# A nanobody against heme oxygenase, one substitution at a time

A histidine sits beside a pocket of leucines and phenylalanines in this largely helical site. The target is heme oxygenase from Pseudomonadota, an enzyme that breaks down heme, and the binder is a 120-residue nanobody. Nothing here is measured in a lab: every structure and outcome comes from computational prediction.

Target: MTTDPHHDVMEALRRGTAQAHARLEESLGLLDGVPSRSRFVTFLERLYGFHVSVEPALLDQQGCGSFFLARQRVGLLEADLIALGRSPDDVRALPRCPGAPALARSDGAATGTLYVLEGSTLGGRVIARALAGLPWLPQDGLRSFDPYGAETGMRWRDFGTFAREVQASTGTTPILRGAQACFALLTDWLRPAYQT

Starting nanobody: QVKLQQSGGGLVQPGGSLRLSCAASESVSRGHPMGWYRQAPGNQRELVATIFFNGSTDYADSVKGRFTISRDNAKNTVYLQMNNLEPGDTAVYYCNLLKLSYFSPGINYWGQGTQVTVSS

The predicted pose of the binder on its target:
């Protein structure tokens, strides 16, 4: 019996995405100062385009659709953008991320993608608290950052259980590659919101 | 990497006051929350107070009204003013910086720890 990180899918995910994750966060620089309104809105618009593209594919994926049903973020992102001054028509016209549906084409890929999405609920909640009170940022413009409220920790633990169940049938490698592909796609897709 | 240098602490009688200080390295962004945790022997480290760059603060229920966290942006320093100290406040106090991340819970950096002892 071994404690090798590659035997526990959650540890393998943490270690195997650490570099890609760090590069994305450094490029975004979301809290390396107070973000401008325009850069923050661009960030949410690109997130919307990613989520609106990937979420239907996750819902249709047999292995994760029922797990994902109560974890959708598109509606919250739309509400945040409207609170920040976009019309519903403006939001509906936002560019979609064409590579995102492929992230949900297998049990492994979908689970790796969910690691990234569910992980962002942990960071987003703290960021929402840090950004509260900015003059240009209404309180109801941060809903997508804290989708689960007090249930956030439980929802993260439930994802860990789900991921280990998928690992039992797919092995670790497809899940890890899915998470890495998700980070790579987001790194490219979020470029308009990068700190300059 | 981030370095956190603490000062202050010591021995005080019940009802007394102490002030803790924590200076962060110049490379630390002010956008990341800073705070104080404490750990008594045999216990887990627990949050005492946090201050965010927007000025908002959080306190553990056990210290509300007695402790005040503040910061001096020019010195990259946070302070914890501890008043009306009780024996239950005896612990090692750790300065903390949480380097925030959108796609994960972030990275905690810790000061070296400072002993606070409240005894008659």
């Amino acid at each position: 019996m071994t404690t090798d990180p590659h035997h526990d899918v959650m540890e393998a995910l943490r270690r195997g995405t650490a570099q890609a994750h760090a590069r994305l966060e450094e490029s975004l620089g979301l809290l390396d100062g107070v973000p401008s309104r325009s850069r923050f809105v661009t960030f949410l618009e690109r997130l919307y385009g990613f989520h609106v593209s990937v979420e239907p594919a996750l819902l249709d994926q047999q292995g994760c659709g029922s797990f994902f049903l109560a974890r959708q973020r598109v509606g919250l992102l739309e509400a945040d953008l409207i609170a920040l001054g976009r019309s519903p028509d403006d939001v509906r016209a936002l560019p979609r991320c064409p590579g995102a549906p492929a992230l949900a084409r297998s049990d492994g890929a979908a689970t790796g993608t969910l690691y990234v999405l569910e992980g962002s609920t942990l960071g987003g909640r703290v960021i929402a608290r840090a950004l509260a009170g900015l003059p240009w940022l209404p309180q109801d413009g941060l809903r997508s950052f804290d989708p689960y409220g007090a249930e956030t920790g439980m929802r993260w633990r439930d994802f860990g259980t789900f991921a280990r169940e998928v690992q039992a049938s797919t092995g670790t490698t497809p899940i890890l590659r899915g998470a890495q592909a998700c980070f790579a796609l987001l790194t490219d897709w979020l470029r308009p919101a990068y700190q300059t | 990497q981030v370095k956190l240098q603490q000062s202050g602490g010591g021995l005080v009688q019940p009802g007394g006051s102490l002030r803790l200080s924590c200076a962060a390295s110049e490379s630390v962004s002010r956008g990341h929350p800073m705070g104080w945790y404490r750990q008594a022997p045999g216990n887990q480290r627990e949050l005492v107070a946090t201050i965010f760059f927007n000025g908002s603060t959080d306190y553990a229920d056990s210290v509300k009204g007695r402790f005040t966290i503040s910061r001096d942006n020019a010195k990259n320093t946070v302070y914890l003013q501890m008043n009306n100290l009780e024996p239950g406040d005896t612990a090692v106090y750790y300065c903390n910086l949480l380097k925030l991340s959108y796609f994960s819970p972030g990275i905690n950096y810790w000061g070296q720890g400072t002993q606070v002892t409240v005894s008659s």

Numbering runs sequentially along each chain, without an antibody scheme. The binder's CDR3 loop lies by that histidine, target H21, and sends Y102 and F103 into the pocket. CDR2 meets target R129 and A130, while CDR1 faces the loop around target L31. Each design is compared with the baseline, the best design so far.

## F103L

Against the starting baseline, F103L is predicted to leave a far poorer binder. The CDR3 phenylalanine nestles among target L24, V116, S120, F183, L186 and L190, with a backbone hydrogen bond to target E25. With leucine, no reliable bound structure emerges, so we can only infer that the pocket needs the larger ring.

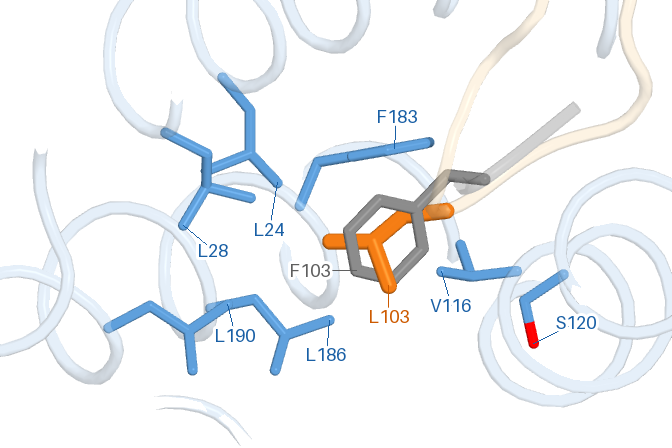
F103L near target L24, V116, F183, L186 and L190, with the old side chain gray, the new one orange and target residues blue. Each close-up shows one of several predicted models, with close polar atoms joined by dashes; the discussion ignores those that don't recur across predictions.

## F53Y

When F53Y is introduced into CDR2, predicted binding is essentially unchanged. Phenylalanine rests against target V34 and A130, whereas tyrosine keeps only V34. Neither the added hydroxyl nor the lost contact seems to matter much.

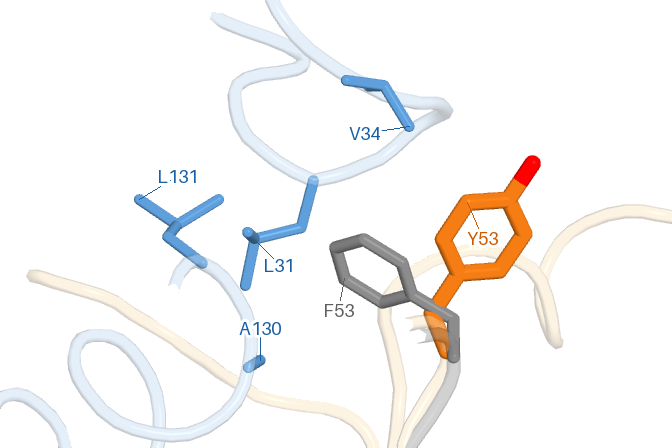
F53Y beside target L31, V34, A130 and L131.

## S104G

S104G likely makes a tighter binder. The CDR3 serine hydrogen-bonds to target H21, while glycine only grazes H21, E25 and the helix around G119. Binder F103 also gains contact with target L28. Room for the loop to settle may be worth more than the hydrogen bond. S104G joins the baseline.

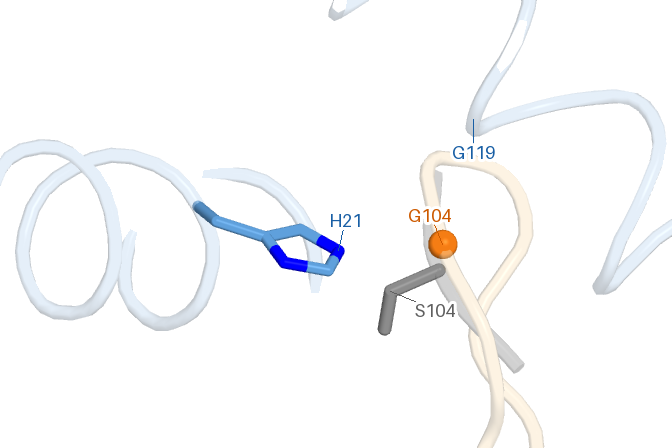
S104G beside target H21 and G119.

## R30K

The R30K variant's predicted grip is no tighter or looser than before. This CDR1 arginine merely brushes target G33, and lysine finds no lasting partner. The swap preserves the charge at a position that appears to contribute little.

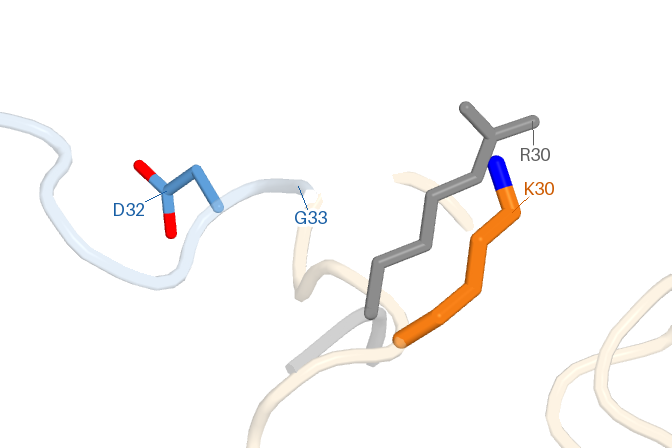
R30K near target D32 and G33.

## G104N

G104N is expected to lower affinity. Asparagine presses against target H21, where glycine only skims the surface, and binder F103 loses target L28. A side chain here probably crowds the loop, so glycine stays.

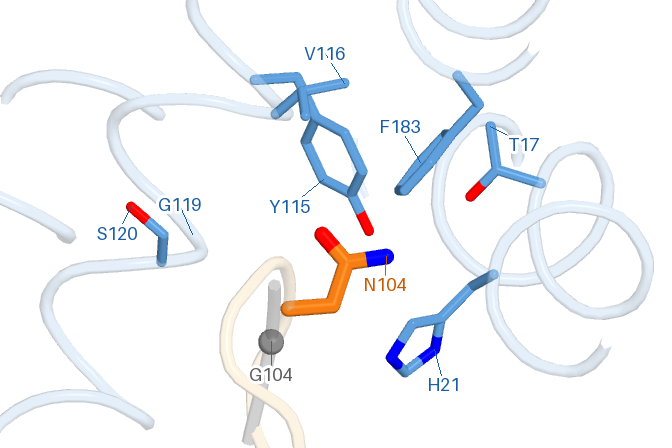
G104N among target H21, V116, G119 and S120.

## F52M

Against the baseline, F52M is predicted to give a poorer binder. The CDR2 ring lies across target V126, R129 and A130. Methionine keeps V126 and A130 but loses R129, as does binder S56, which otherwise hydrogen-bonds to it. A flat ring may support the arginine better than a flexible chain can.

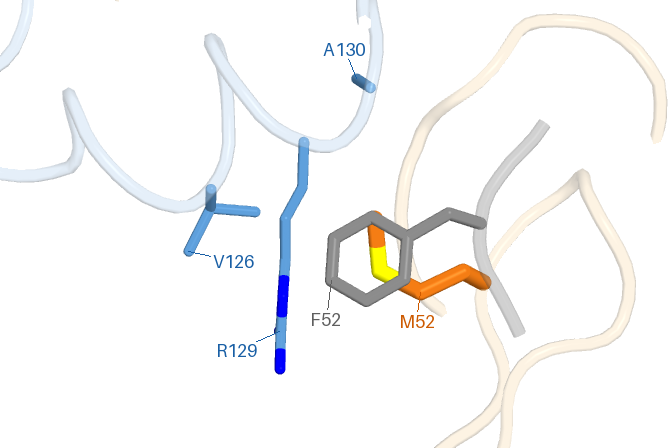
F52M beside target V126, R129 and A130.

## L100Y

With L100Y in CDR3, modelled binding is weakened. Both side chains touch target L31, V126 and I127, and binder N54 even gains contact with target A130. The contacts do not explain the loss, though this aliphatic patch may suit leucine better than a larger, polar-tipped ring.

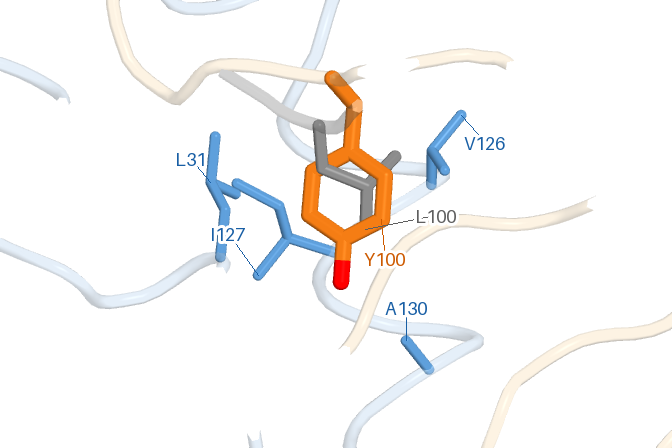
L100Y near target L31, V126, I127 and A130.

## S56A

S56A likely makes the binder neither tighter nor looser. Removing this CDR2 hydroxyl replaces a hydrogen bond to target R129 with a faint contact. The bond appears dispensable, which suggests that its loss alone does not account for the F52M result.

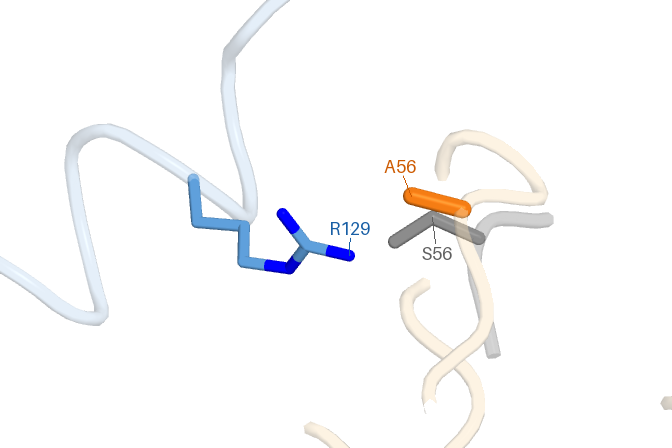
S56A beside target R129.

## P105L

The P105L variant's computed grip is about as firm as before. Either CDR3 residue leans on target L122, although binder Y102 loses target I127 in the variant. Proline's rigid ring seems unnecessary for this hydrophobic contact.

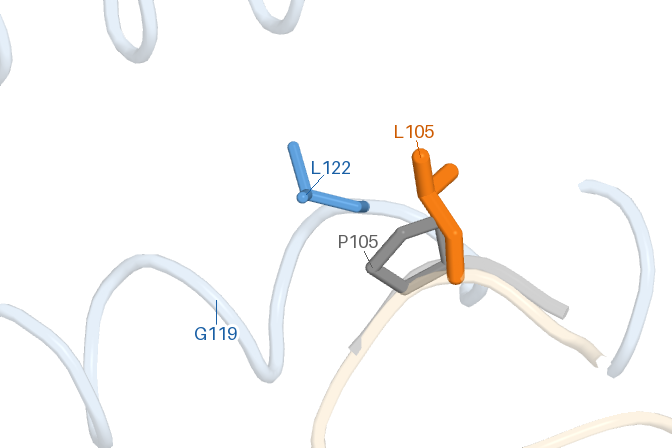
P105L near target G119 and L122.

## F103L with glycine at 104

F103L, now in the baseline carrying S104G, is expected to lower affinity. Leucine retains target L24 and the backbone hydrogen bond to E25 but loses L28, F183, L186 and L190. Binder Y102 also loses target S120. These contacts support the earlier inference that leucine is too small to fill the pocket.

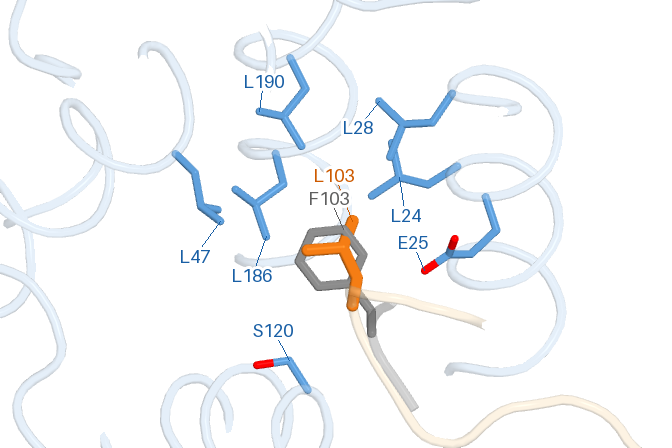
F103L among target L24, E25, L28, L186 and L190.

## F53V

Against the baseline, F53V is predicted to leave binding unchanged. Valine gives up the ring's contact with target V34 and only grazes A130. The aromatic contact apparently brings little net benefit.

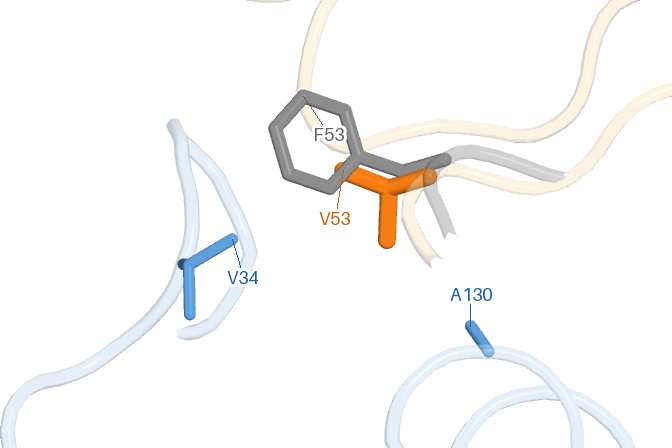
F53V near target V34 and A130.

## F53G

When F53G is introduced, predicted binding improves. Glycine loses target V34 and makes no persistent contact of its own, while binder Y102 loses target I127. The contacts cannot explain the gain. Since phenylalanine, tyrosine and valine fare alike, glycine's backbone freedom may be what helps CDR2. The baseline now carries S104G+F53G.

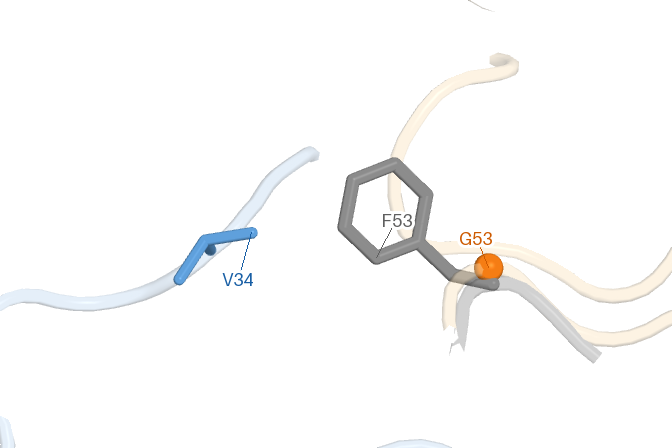
F53G near target V34.

## F103S

F103S likely makes a far looser binder. Serine keeps the backbone bond to target E25 and adds hydrogen bonds to H21 and E25, but abandons target L24, L28, L47, F183, L186 and L190. The new polar contacts seem a poor trade for a filled hydrophobic pocket.

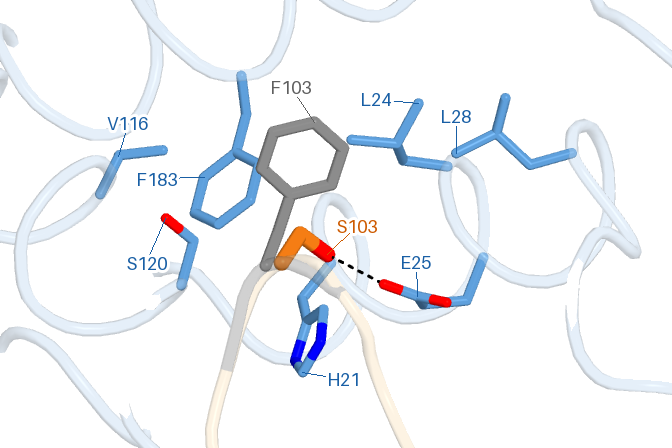
F103S near target H21, L24, E25, L28 and F183.

## S101N

The S101N variant's modelled grip matches the baseline's. This CDR3 serine touches target E25, and the longer asparagine reaches H21 as well. Either small polar residue appears to suit these polar neighbors, and serine is retained.

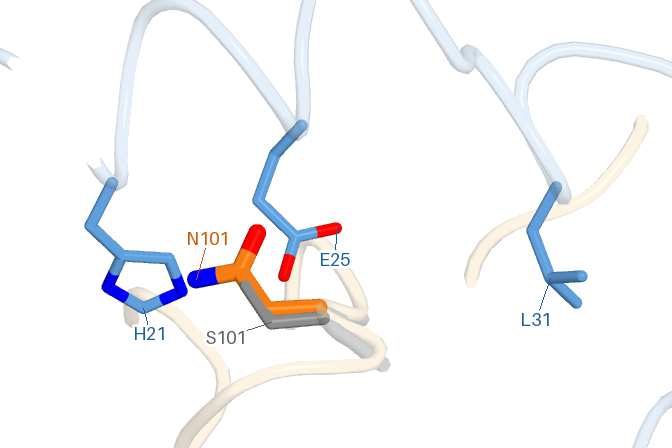
S101N beside target H21, E25 and L31.

## G31L

G31L in the binder is expected to raise affinity. The CDR1 glycine offers a backbone hydrogen bond to target D32, whereas leucine tucks against target L31, G33, V34, A130 and L131. Binder H32 loses its hydrogen bond to target D32, and binder L100 and F103 lose target L31 and L28, respectively. Covering the largely nonpolar patch between loop and helix probably outweighs these losses. G31L joins the baseline.

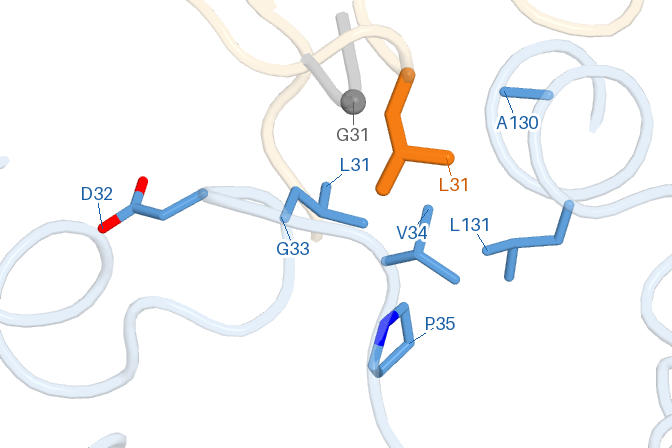
G31L among target L31, D32, G33, V34, A130 and L131.

## G104T

Against the baseline, G104T is predicted to give a far poorer binder. Threonine contacts and hydrogen-bonds to target H21, and binder F103 gains target F183 and a backbone bond to S120. In CDR2, however, F52 loses target V126 and A130, and T57 loses its backbone bond to target R129. A branched side chain in this narrow spot may shift the whole binder.

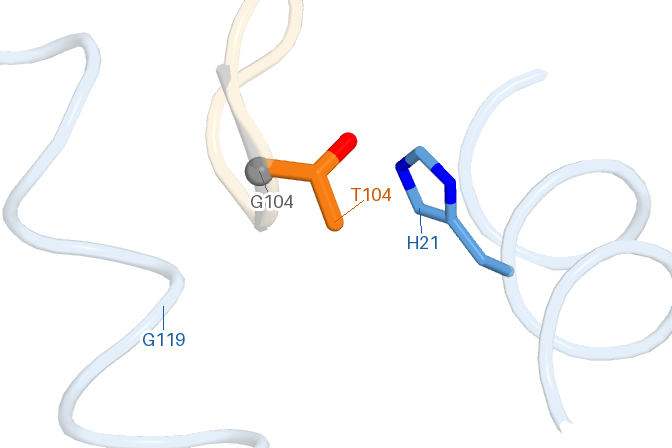
G104T beside target H21 and G119.

## F52W

When F52W is introduced, computed binding is weakened. Tryptophan touches target V126, R129 and A130 just as phenylalanine does, and binder F103 gains target F183. Yet binder L31 loses target A130, and binder T57 loses its bond to target R129. The larger ring may displace its neighbors, so this surface seems to favor phenylalanine's size as well as its shape.

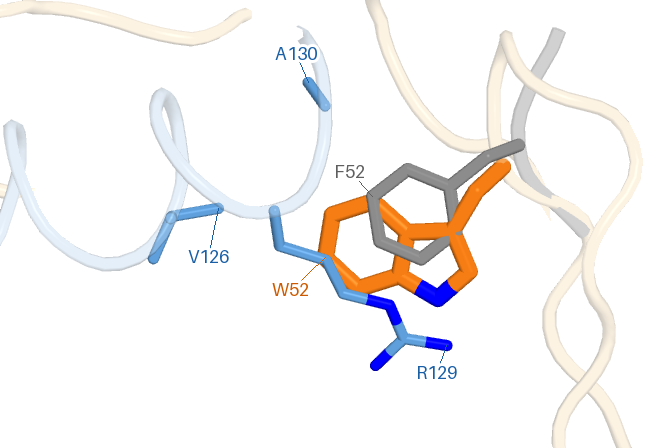
F52W beside target V126, R129 and A130.

## What the target wants

The best design is G31L+F53G+S104G. It is predicted to bind far better than the starting nanobody, with a confidently modelled interface.

Final nanobody: QVKLQQSGGGLVQPGGSLRLSCAASESVSRLHPMGWYRQAPGNQRELVATIFGNGSTDYADSVKGRFTISRDNAKNTVYLQMNNLEPGDTAVYYCNLLKLSYFGPGINYWGQGTQVTVSS

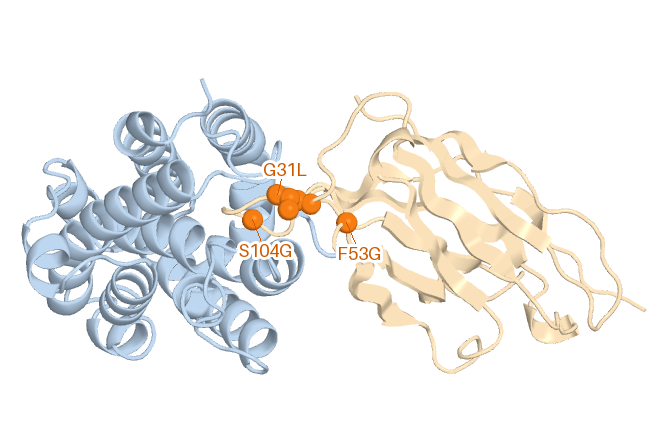
The whole final complex, with the target pale blue, the binder pale orange and side chains that differ from the start as orange spheres.

The predictions favor a large hydrophobic ring at binder position 103, where phenylalanine meets target L24, L186 and L190. Beside it, binder Y102 contacts target F43, L47 and F145 and hydrogen-bonds to R73, and both binder residues bond to target E25 through their backbones. Y102 is never substituted, so its importance is inferred from structure alone, as is that of the salt bridge from binder D58 to target R129.

Around this core, the predictions favor leucine at binder 31 for the patch near target V34 and L131, leucine at 100 against target V126 and I127, and phenylalanine at 52 across target V126, R129 and A130. Glycine is preferred at binder 53 and 104, while 30, 56, 101 and 105 tolerate the substitutions tried.

The predictions argue against shrinking binder F103, replacing F52 with a flexible or bulkier residue, and putting tyrosine at 100. They also disfavor a side chain at binder 104, even one that offers target H21 a hydrogen bond.